# Nanobody variants against a bacterial tyrosine-protein phosphatase

A tyrosine on a β-strand, its ring available for packing and its hydroxyl for hydrogen bonding, marks the site considered here on a tyrosine-protein phosphatase from Bacilli. The binder is a nanobody, numbered sequentially along its chain rather than by an antibody convention. All structures and changes in binding are predicted, not measured.

Target sequence: MIDLHCHILSELDDGPKTIEESLLMAEAAVKEGITSIVATPHYAHPSFSKNEAKRVKVKVKELNQELSVRNIPLIIYPGHELRIHGELVEELTNDTALTMAGLGTYVFIEFSSNHVPRYAASLFYQLQVAGYYPVIVHPERNSELVQNPTLIYDFVKSGVYTQITASSLTGDNGKNIKKFTEQLIESNLTHFLASDAHNTTTRPFRMKEAYEEMKQEFGRATVELFQENAERLLENRALIVDDPEPIRRKKILGIF

Starting nanobody: QVQLQESGGGLVQPGGSLRLSCAASGFDESISPMYWVRQAPEKGLEWVSTINAQSGNTYYKESVKGRFTVSRDNAKNTLYLQMNSLKPEDAAQYYCATNVRRGFPPPREYRGQGTQVTVSS

Here is the predicted structure of the unmutated complex.
């Protein structure tokens, strides 16, 4: 399986502090059946260095060399978890910021934990006109999106994709986030499942368990769709998507 | 209608060169990325190279970087792949492709019929 969102590069962000910690994560990923990872260190996040594309590519090359020496059957691709800001189109165009796997199309964009900037829709449109395919990462972990899911519907209807976190689906992030994540899947408002792993202990992969949960709740065809879309991203291809629907609010699901 | 027609494939010795062409029509080339993919026998599709429609930025699979050059002639609506220093592992059916936004998302993938590249000593 493919993991499209992982903080596996050392000394860039809140992920591994050493390459030995990166190698522990790589072994854990292989045990879960992961064969490819797009490394997505934070880019332009206020708490970390900018982590420009050149530095990320050096770290990816270093990690892949160590994996090869140790016969660990895992391939790391360069990428970014891009903090949303107004200069993203320019930074992608001048190769300061990375597209996913460096393929020139998909871009993974995060909001802060509790706010969706008012300029977001305009920026996503500008990205699309420039030939990029914006993906909102972990929308279930943004409190404004959880409180106002119509925003997600509007983004997806306009051609923005989303990526949910494996630990949200397994319930590790709480029952309310799990229920919301299931609603995103049910309503065709999410397109990728990824780990957002940072270590092997407090923020592990959970990818195998999350896909088993998805199979039990939504069936094998849903798992195959998510896995196929991850493959299509790495092949620089358009996704297979179903028509989005608004999240239906039930009286028993009023807790967010 | 989106039409993509590849040409320029053939037989070449290791270390040789080929230039592939893709005649494109029926979509807005100013916003649709164009790319090359290839397929060797008994293998899946493998991405080779992309050119961004707006910036003209080029992207390459690591194994072809420095040997292959993608380019685009907007006046002729033609995508090119200059392949130098060809290796036996480059032998494949080569396809030109694009993702076209028509109406509401998602973009639709279009791929030509392909052109065969054979590398033999």
């Amino acid at each position: 399986m493919i993991d499209l969102h992982c903080h596996i590069l050392s000394e860039l962000d809140d992920g591994p502090k050493t390459i030995e910690e990166s190698l522990l994560m790589a072994e854990a990923a292989v045990k879960e059946g992961i064969t490819s990872i797009v490394a997505t260190p934070h880019y332009a996040h206020p708490s970390f260095s900018k982590n420009e594309a050149k530095r990320v590519k050096v770290k990816v090359k270093e990690l892949n060399q160590e994996l090869s020496v140790r016969n660990i059957p895992l391939i790391i691709y360069p990428g970014h978890e891009l903090r949303i800001h107004g200069e993203l189109v320019e930074e992608l165009t001048n190769d300061t910021a990375l597209t996913m796997a460096g393929l020139g199309t998909y871009v993974f964009i995060e909001f802060s934990s509790n706010h969706v900037p008012r300029y977001a829709a305009s920026l996503f449109y500008q990205l699309q006109v420039a030939g990029y395919y914006p993906v909102i990462v972990h929308p279930e972990r943004n409190s404004e999106l959880v409180q106002n899911p119509t925003l997600i519907y509007d983004f997806v209807k306009s051609g923005v994709y989303t990526q949910i976190t494996a630990s949200s689906l397994t319930g590790d992030n709480g029952k309310n986030i799990k229920k919301f994540t299931e609603q995103l899947i049910e309503s065709n408002l999410t397109h990728f499942l990824a780990s957002d792993a940072h270590n092997t202990t407090t923020r592990p992969f959970r990818m195998k368990e999350a896909y088993e949960e998805m199979k039990q709740e939504f069936g094998r065809a849903t798992v195959e769709l998510f896995q196929e879309n991850a493959e299509r991203l790495l092949e620089n291809r358009a996704l297979i998507v179903d028509d989005p629907e608004p999240i239906r609010r039930k009286k028993i699901l009023g807790i967010f | 209608q989106v039409q993509l027609q590849e040409s320029g494939g053939g037989l070449v010795q290791p270390g040789g060169s080929l230039r592939l062409s893709c005649a494109a029509s029926g979509f807005d080339e100013s916003i649709s990325p164009m790319y090359w993919v290839r397929q060797a026998p008994e293998k899946g599709l493998e991405w080779v190279s992309t050119i961004n429609a707006q910036s003209g930025n080029t992207y390459y699979k690591e194994s072809v970087k420095g040997r292959f050059t993608v380019s685009r002639d907007n006046a002729k609506n033609t995508l090119y792949l200059q392949m130098n220093s060809l290796k036996p592992e480059d032998a494949a059916q080569y396809y030109c492709a694009t993702n076209v936004r028509r109406g509401f998302p998602p973009p639709r993938e279009y791929r030509g019929q392909g052109t065969q590249v054979t590398v033999s000593s």

The tyrosine is target Y133, and binder N99 and P107 in CDR3 rest against it. Binder F104 and P105 cover target K157 to G159, while binder E109 forms a salt bridge with target R237. CDR2 hydrogen-bonds to the target backbone at T93, V129 and A130. Each step is compared with the working design, the best variant so far.

## Step 1: Q54E, S55T and E109A

Together, Q54E, S55T and E109A give a predicted loss. In the working design, binder Q54 hydrogen-bonds to the backbone of target V129, and binder S55 lies against target T93. The variant cannot be placed reliably. Alanine cannot keep the salt bridge to target R237, a plausible cost, although the effects of the edits are not separable.

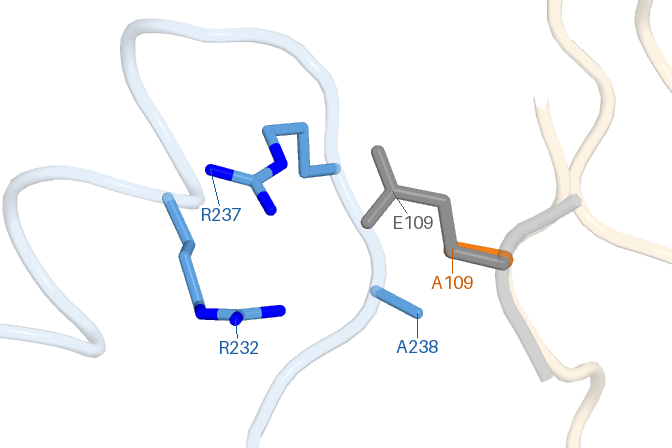
E109A overlaid on the earlier pose, with the old side chain gray, the new one orange, and target R232, R237 and A238 blue. These views use one predicted model apiece and draw its polar contacts as dashes; the discussion ignores those that don't recur across predictions.

## Step 2: Y59D, F104Y and E109L

The variant carrying Y59D, F104Y and E109L underperforms in silico. Binder Y59 normally lies across target L103 and G104, and binder F104 meets target K157. No dependable pose emerges. A carboxylate beside a leucine may be unfavorable, as may removing the charge opposite target R237.

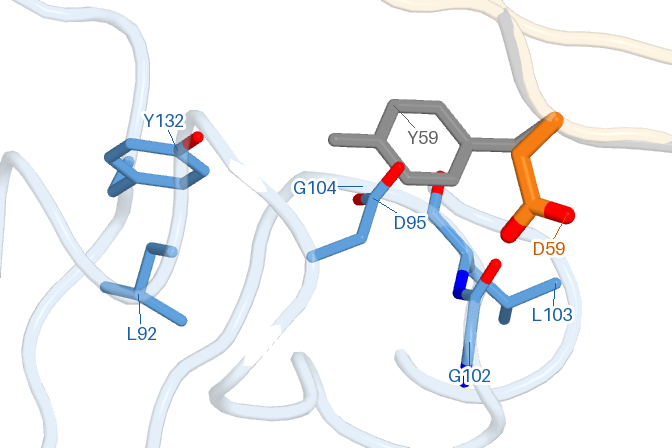
Y59D overlaid on the earlier pose, near target D95, L103 and G104.

## Step 3: I31L, Y59N and E109M

With I31L, Y59N and E109M, the nanobody is less likely to bind, by the model. Binder I31 in CDR1 only grazes target V129 and G131, so losing the Y59 ring or the E109 charge seems the likelier cause. The new contacts are too uncertain to confirm this.

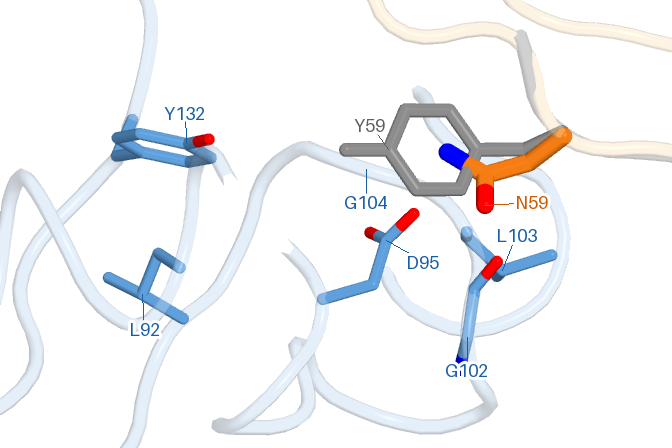
Y59N overlaid on the earlier pose, near target L103, G104 and Y132.

## Step 4: Q54M

Q54M leaves predicted binding essentially unchanged and is not retained. Methionine gives up the hydrogen bond to the target V129 backbone and instead nestles against V129 and A130. Either the bond contributes little or nonpolar contact compensates for it.

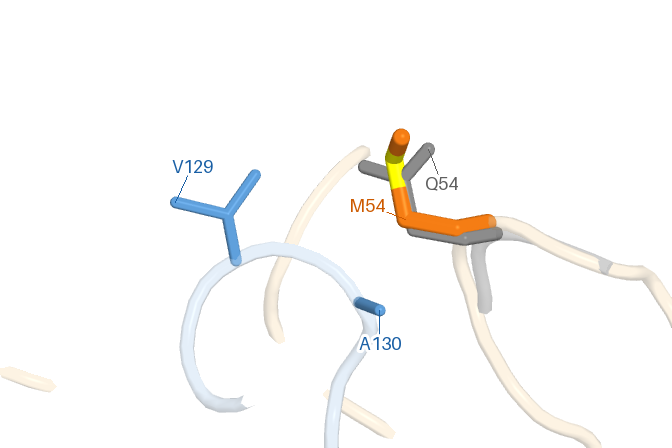
Q54M beside target V129 and A130.

## Step 5: N57S

A predicted loss follows N57S. The CDR2 asparagine hydrogen-bonds to the backbone of target T93. Serine is polar but shorter and may not span the gap, though the model offers no trustworthy placement to check.

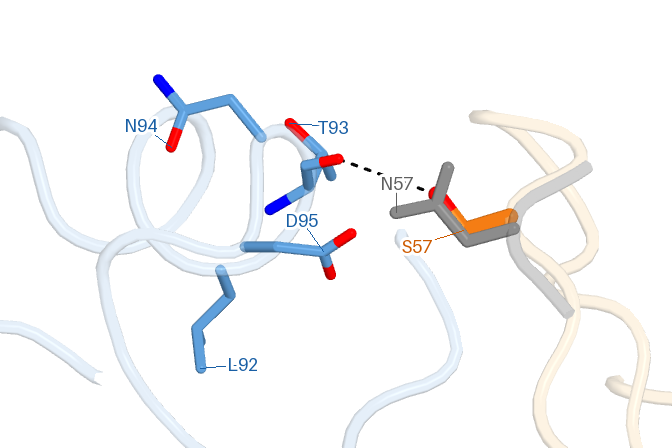
N57S beside target L92, T93, N94 and D95.

## Step 6: N52W

N52W underperforms in silico. The small amide of binder N52 in CDR2 hydrogen-bonds to the backbone of target A130. An indole probably cannot fit so close to the main chain while keeping that bond, and the variant finds no convincing pose.

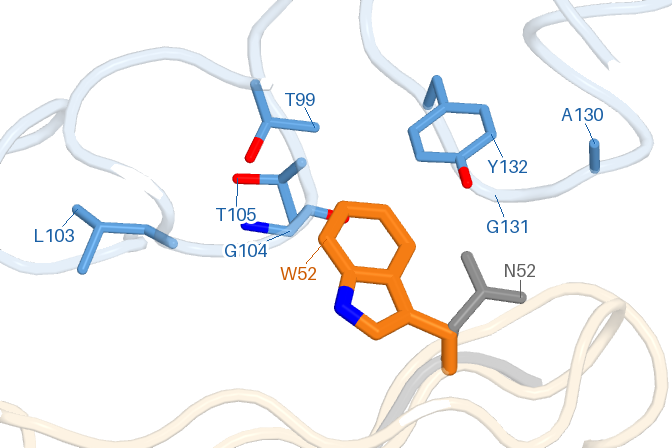
N52W overlaid on the earlier pose, among target L103, G104, A130 and G131.

## Step 7: P107N

By the model, P107N makes binding less likely. Binder P107 sits against target Y133, and proline rings pair well with aromatic faces. Asparagine, whose contacts remain unresolved, may both weaken this packing and loosen CDR3.

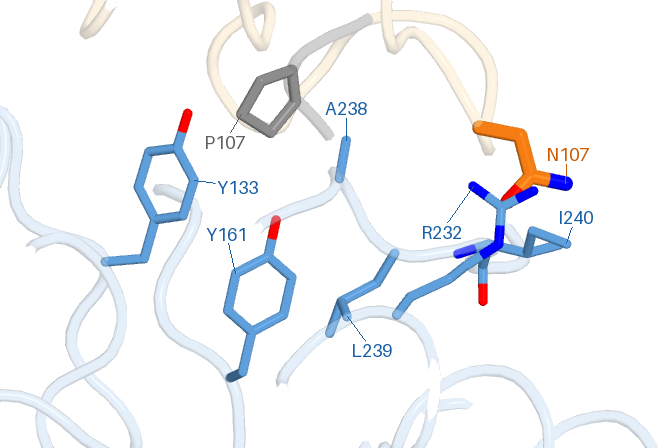
P107N overlaid on the earlier pose, near target Y133, Y161 and A238.

## Step 8: N99Y

N99Y brings a predicted loss. Binder N99 also adjoins target Y133, and a much larger side chain may crowd the space between that ring and the loop bearing target A238. No reliable arrangement is predicted for the variant.

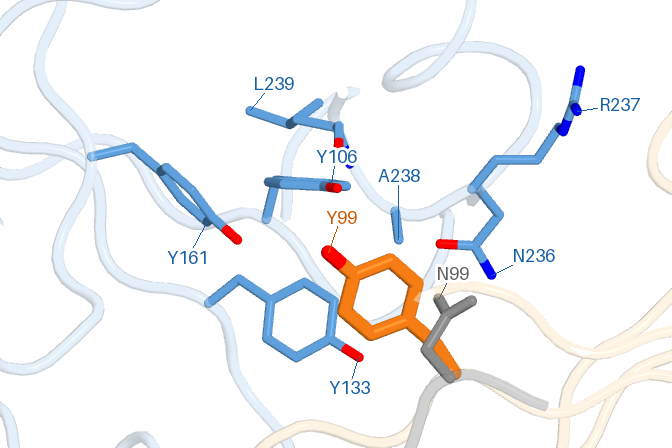
N99Y overlaid on the earlier pose, near target Y133, N236, R237 and A238.

## Step 9: N99E, P105G and E109V

The combination of N99E, P105G and E109V underperforms in silico, so the starting sequence remains the working design. These CDR3 edits put a charge beside target Y133, remove a ring from target K157 to G159, and abolish the salt bridge to target R237. The pose is uncertain, and this step alone cannot assign blame.

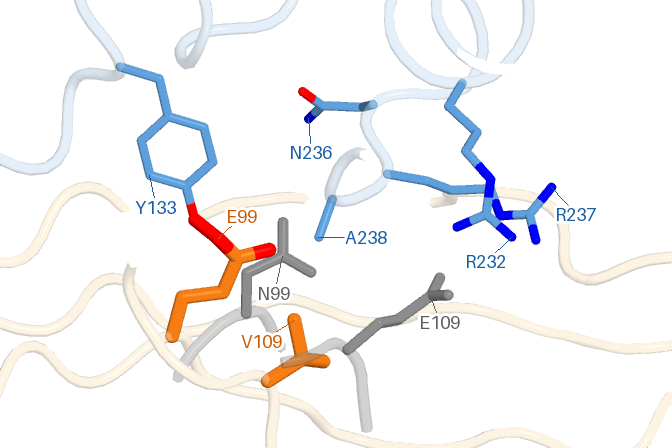
N99E and E109V with target Y133, R232, N236, R237 and A238.

## Step 10: N99E

Alone, N99E yields a predicted gain and enters the working design. Glutamate hydrogen-bonds to target Y133, where asparagine only made packing contact. Binder T50 loses its hydrogen bond to target N236 and binder E109 its salt bridge, but binder R111 no longer sits near the like-charged target R237. The new bond and reduced repulsion may outweigh those losses. The outcome of step 9 therefore appears to depend on P105G, E109V or both.

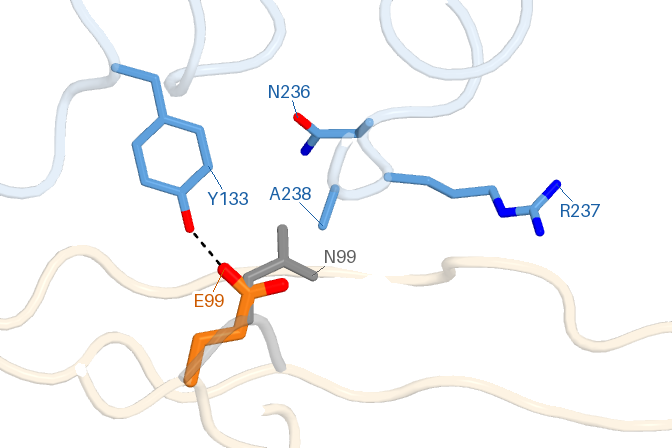
N99E with target Y133, N236, R237 and A238.

## Step 11: R101F

R101F causes a large predicted loss. In the working design, binder R101 in CDR3 lies along target Q128, a polar helix residue. A rigid, uncharged ring may suit that surface less well than a flexible arginine, and the model no longer settles on a pose.

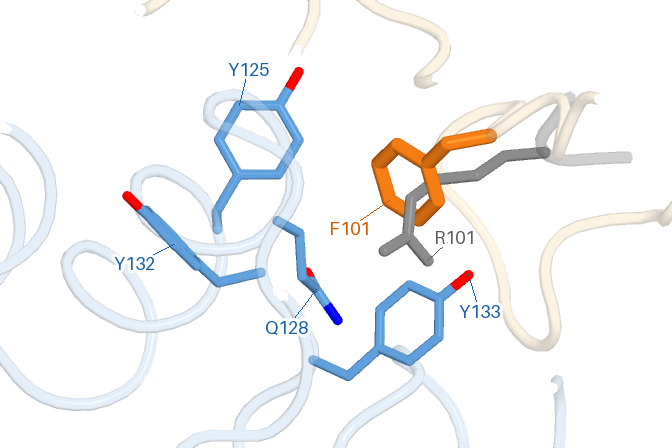
R101F near target Y125, Q128, Y132 and Y133.

## Step 12: Y59D, R101K and P105I

With Y59D, R101K and P105I, binding is far less likely, by the model. The original residues touch target L103 and G104, Q128, and G159, respectively, while their replacements cannot be located with confidence. Every variant lacking Y59 has fared worse, which suggests that its ring matters, but none changes it alone.

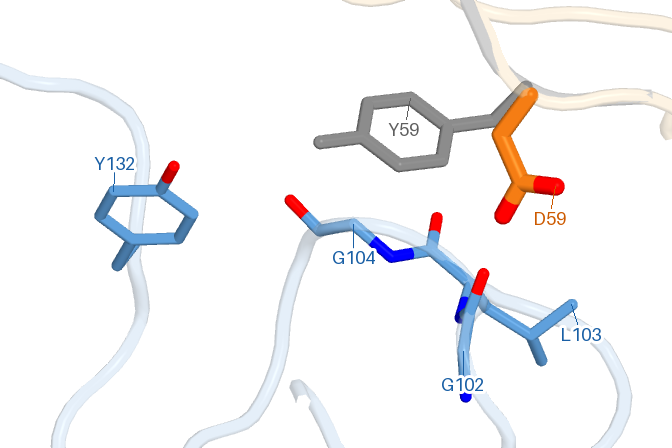
Y59D overlaid on the earlier pose, near target G102, L103, G104 and Y132.

## Step 13: E99N, R102E and P105G

The variant combining E99N, R102E and P105G outperforms the working design in silico and replaces it. The pose shifts, and the restored binder N99 now hydrogen-bonds to target Y133 while packing against it and A238. Binder position 102 has no lasting contact before or after, and G105 only brushes target K157 to G159, where proline rested on G159.

Elsewhere, binder P106 settles onto target G159 and Y161, binder W47 reaches target E235, and binder F104 leaves target D243 and P244. Glycine may let CDR3 reseat itself, although no single edit can be credited.

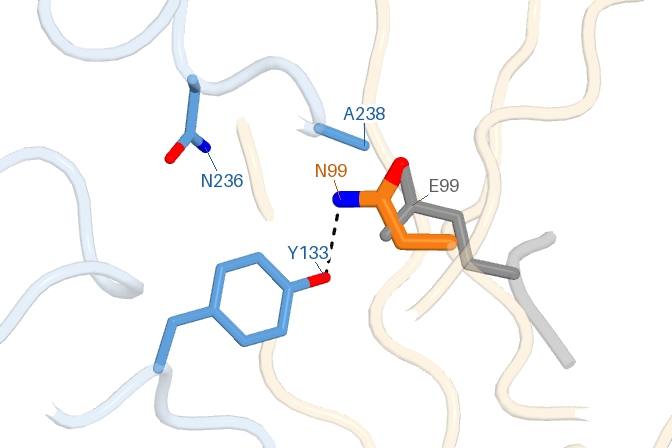
E99N with target Y133, N236 and A238.

## Step 14: N52F

N52F underperforms by a wide margin in silico. A phenyl ring cannot reproduce the hydrogen bond from binder N52 to the target A130 backbone, and no credible pose results. As with tryptophan, the position seems to call for something smaller and more polar.

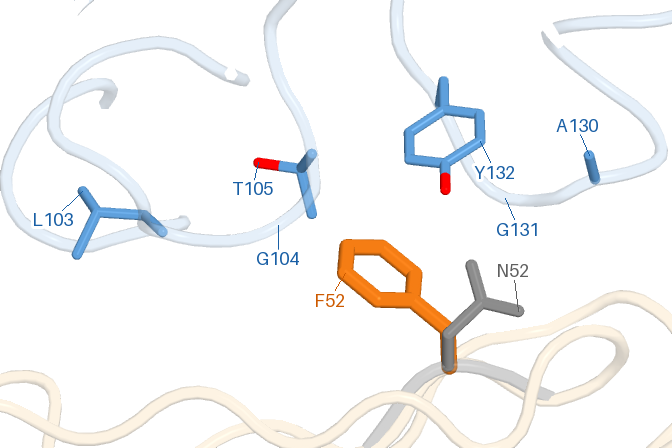
N52F overlaid on the earlier pose, among target L103, T105, A130 and Y132.

## Step 15: Q54K

Q54K produces a large predicted gain and is carried forward. Glutamine leaned on target A130, whereas lysine holds no steady contact, so local contacts do not explain the result. Binder I31, P33 and W47 gain packing against target G131, N236 and R237, respectively, and binder R111, which was again near R237, is now clear of it. Binder Y59 releases target G104, and binder P106 releases target V241. The benefit may come from this wider rearrangement.

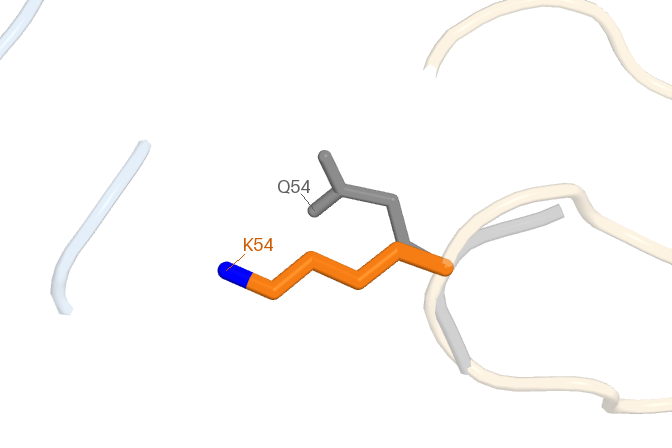
Q54K with the old binder overlaid on the new pose, and no target residue close enough to draw.

## The resulting design

The variant from step 15 ranks highest. It differs from the start by Q54K, R102E and P105G, has a confidently predicted interface, and is far more likely to bind, by the model.

Final nanobody: QVQLQESGGGLVQPGGSLRLSCAASGFDESISPMYWVRQAPEKGLEWVSTINAKSGNTYYKESVKGRFTVSRDNAKNTLYLQMNSLKPEDAAQYYCATNVREGFGPPREYRGQGTQVTVSS

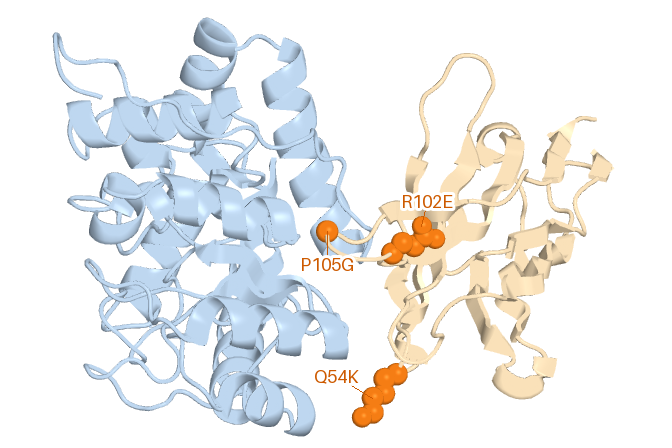
The whole final complex, with the target pale blue, the binder pale orange, and the side chains from Q54K, R102E and P105G as orange spheres.

## What the target wants from a binder

At target Y133, the predictions favor proline at binder position 107 and a modestly sized hydrogen-bonding residue at 99, where asparagine also reaches the backbone of target N236 and A238. In CDR2 they favor asparagine at 57 and at 52, the latter now bonding to target N236 and the L103 backbone. Arginine is preferred at binder 101, against target Q128.

Around this core, binder W47 packs against target E235 and R237, binder Y59 against target L103, and binder P106 against target G159 and Y161. Binder E109 pairs with target R232 and R237. Lysine at binder 54 is favored without a steady contact, and E102 and G105 are supported only in combination.

The predictions disfavor aromatic replacements at binder 52, 99 and 101, serine at 57 and asparagine at 107. Removing the Y59 ring or the E109 charge also appears best avoided, although that evidence comes only from combined edits.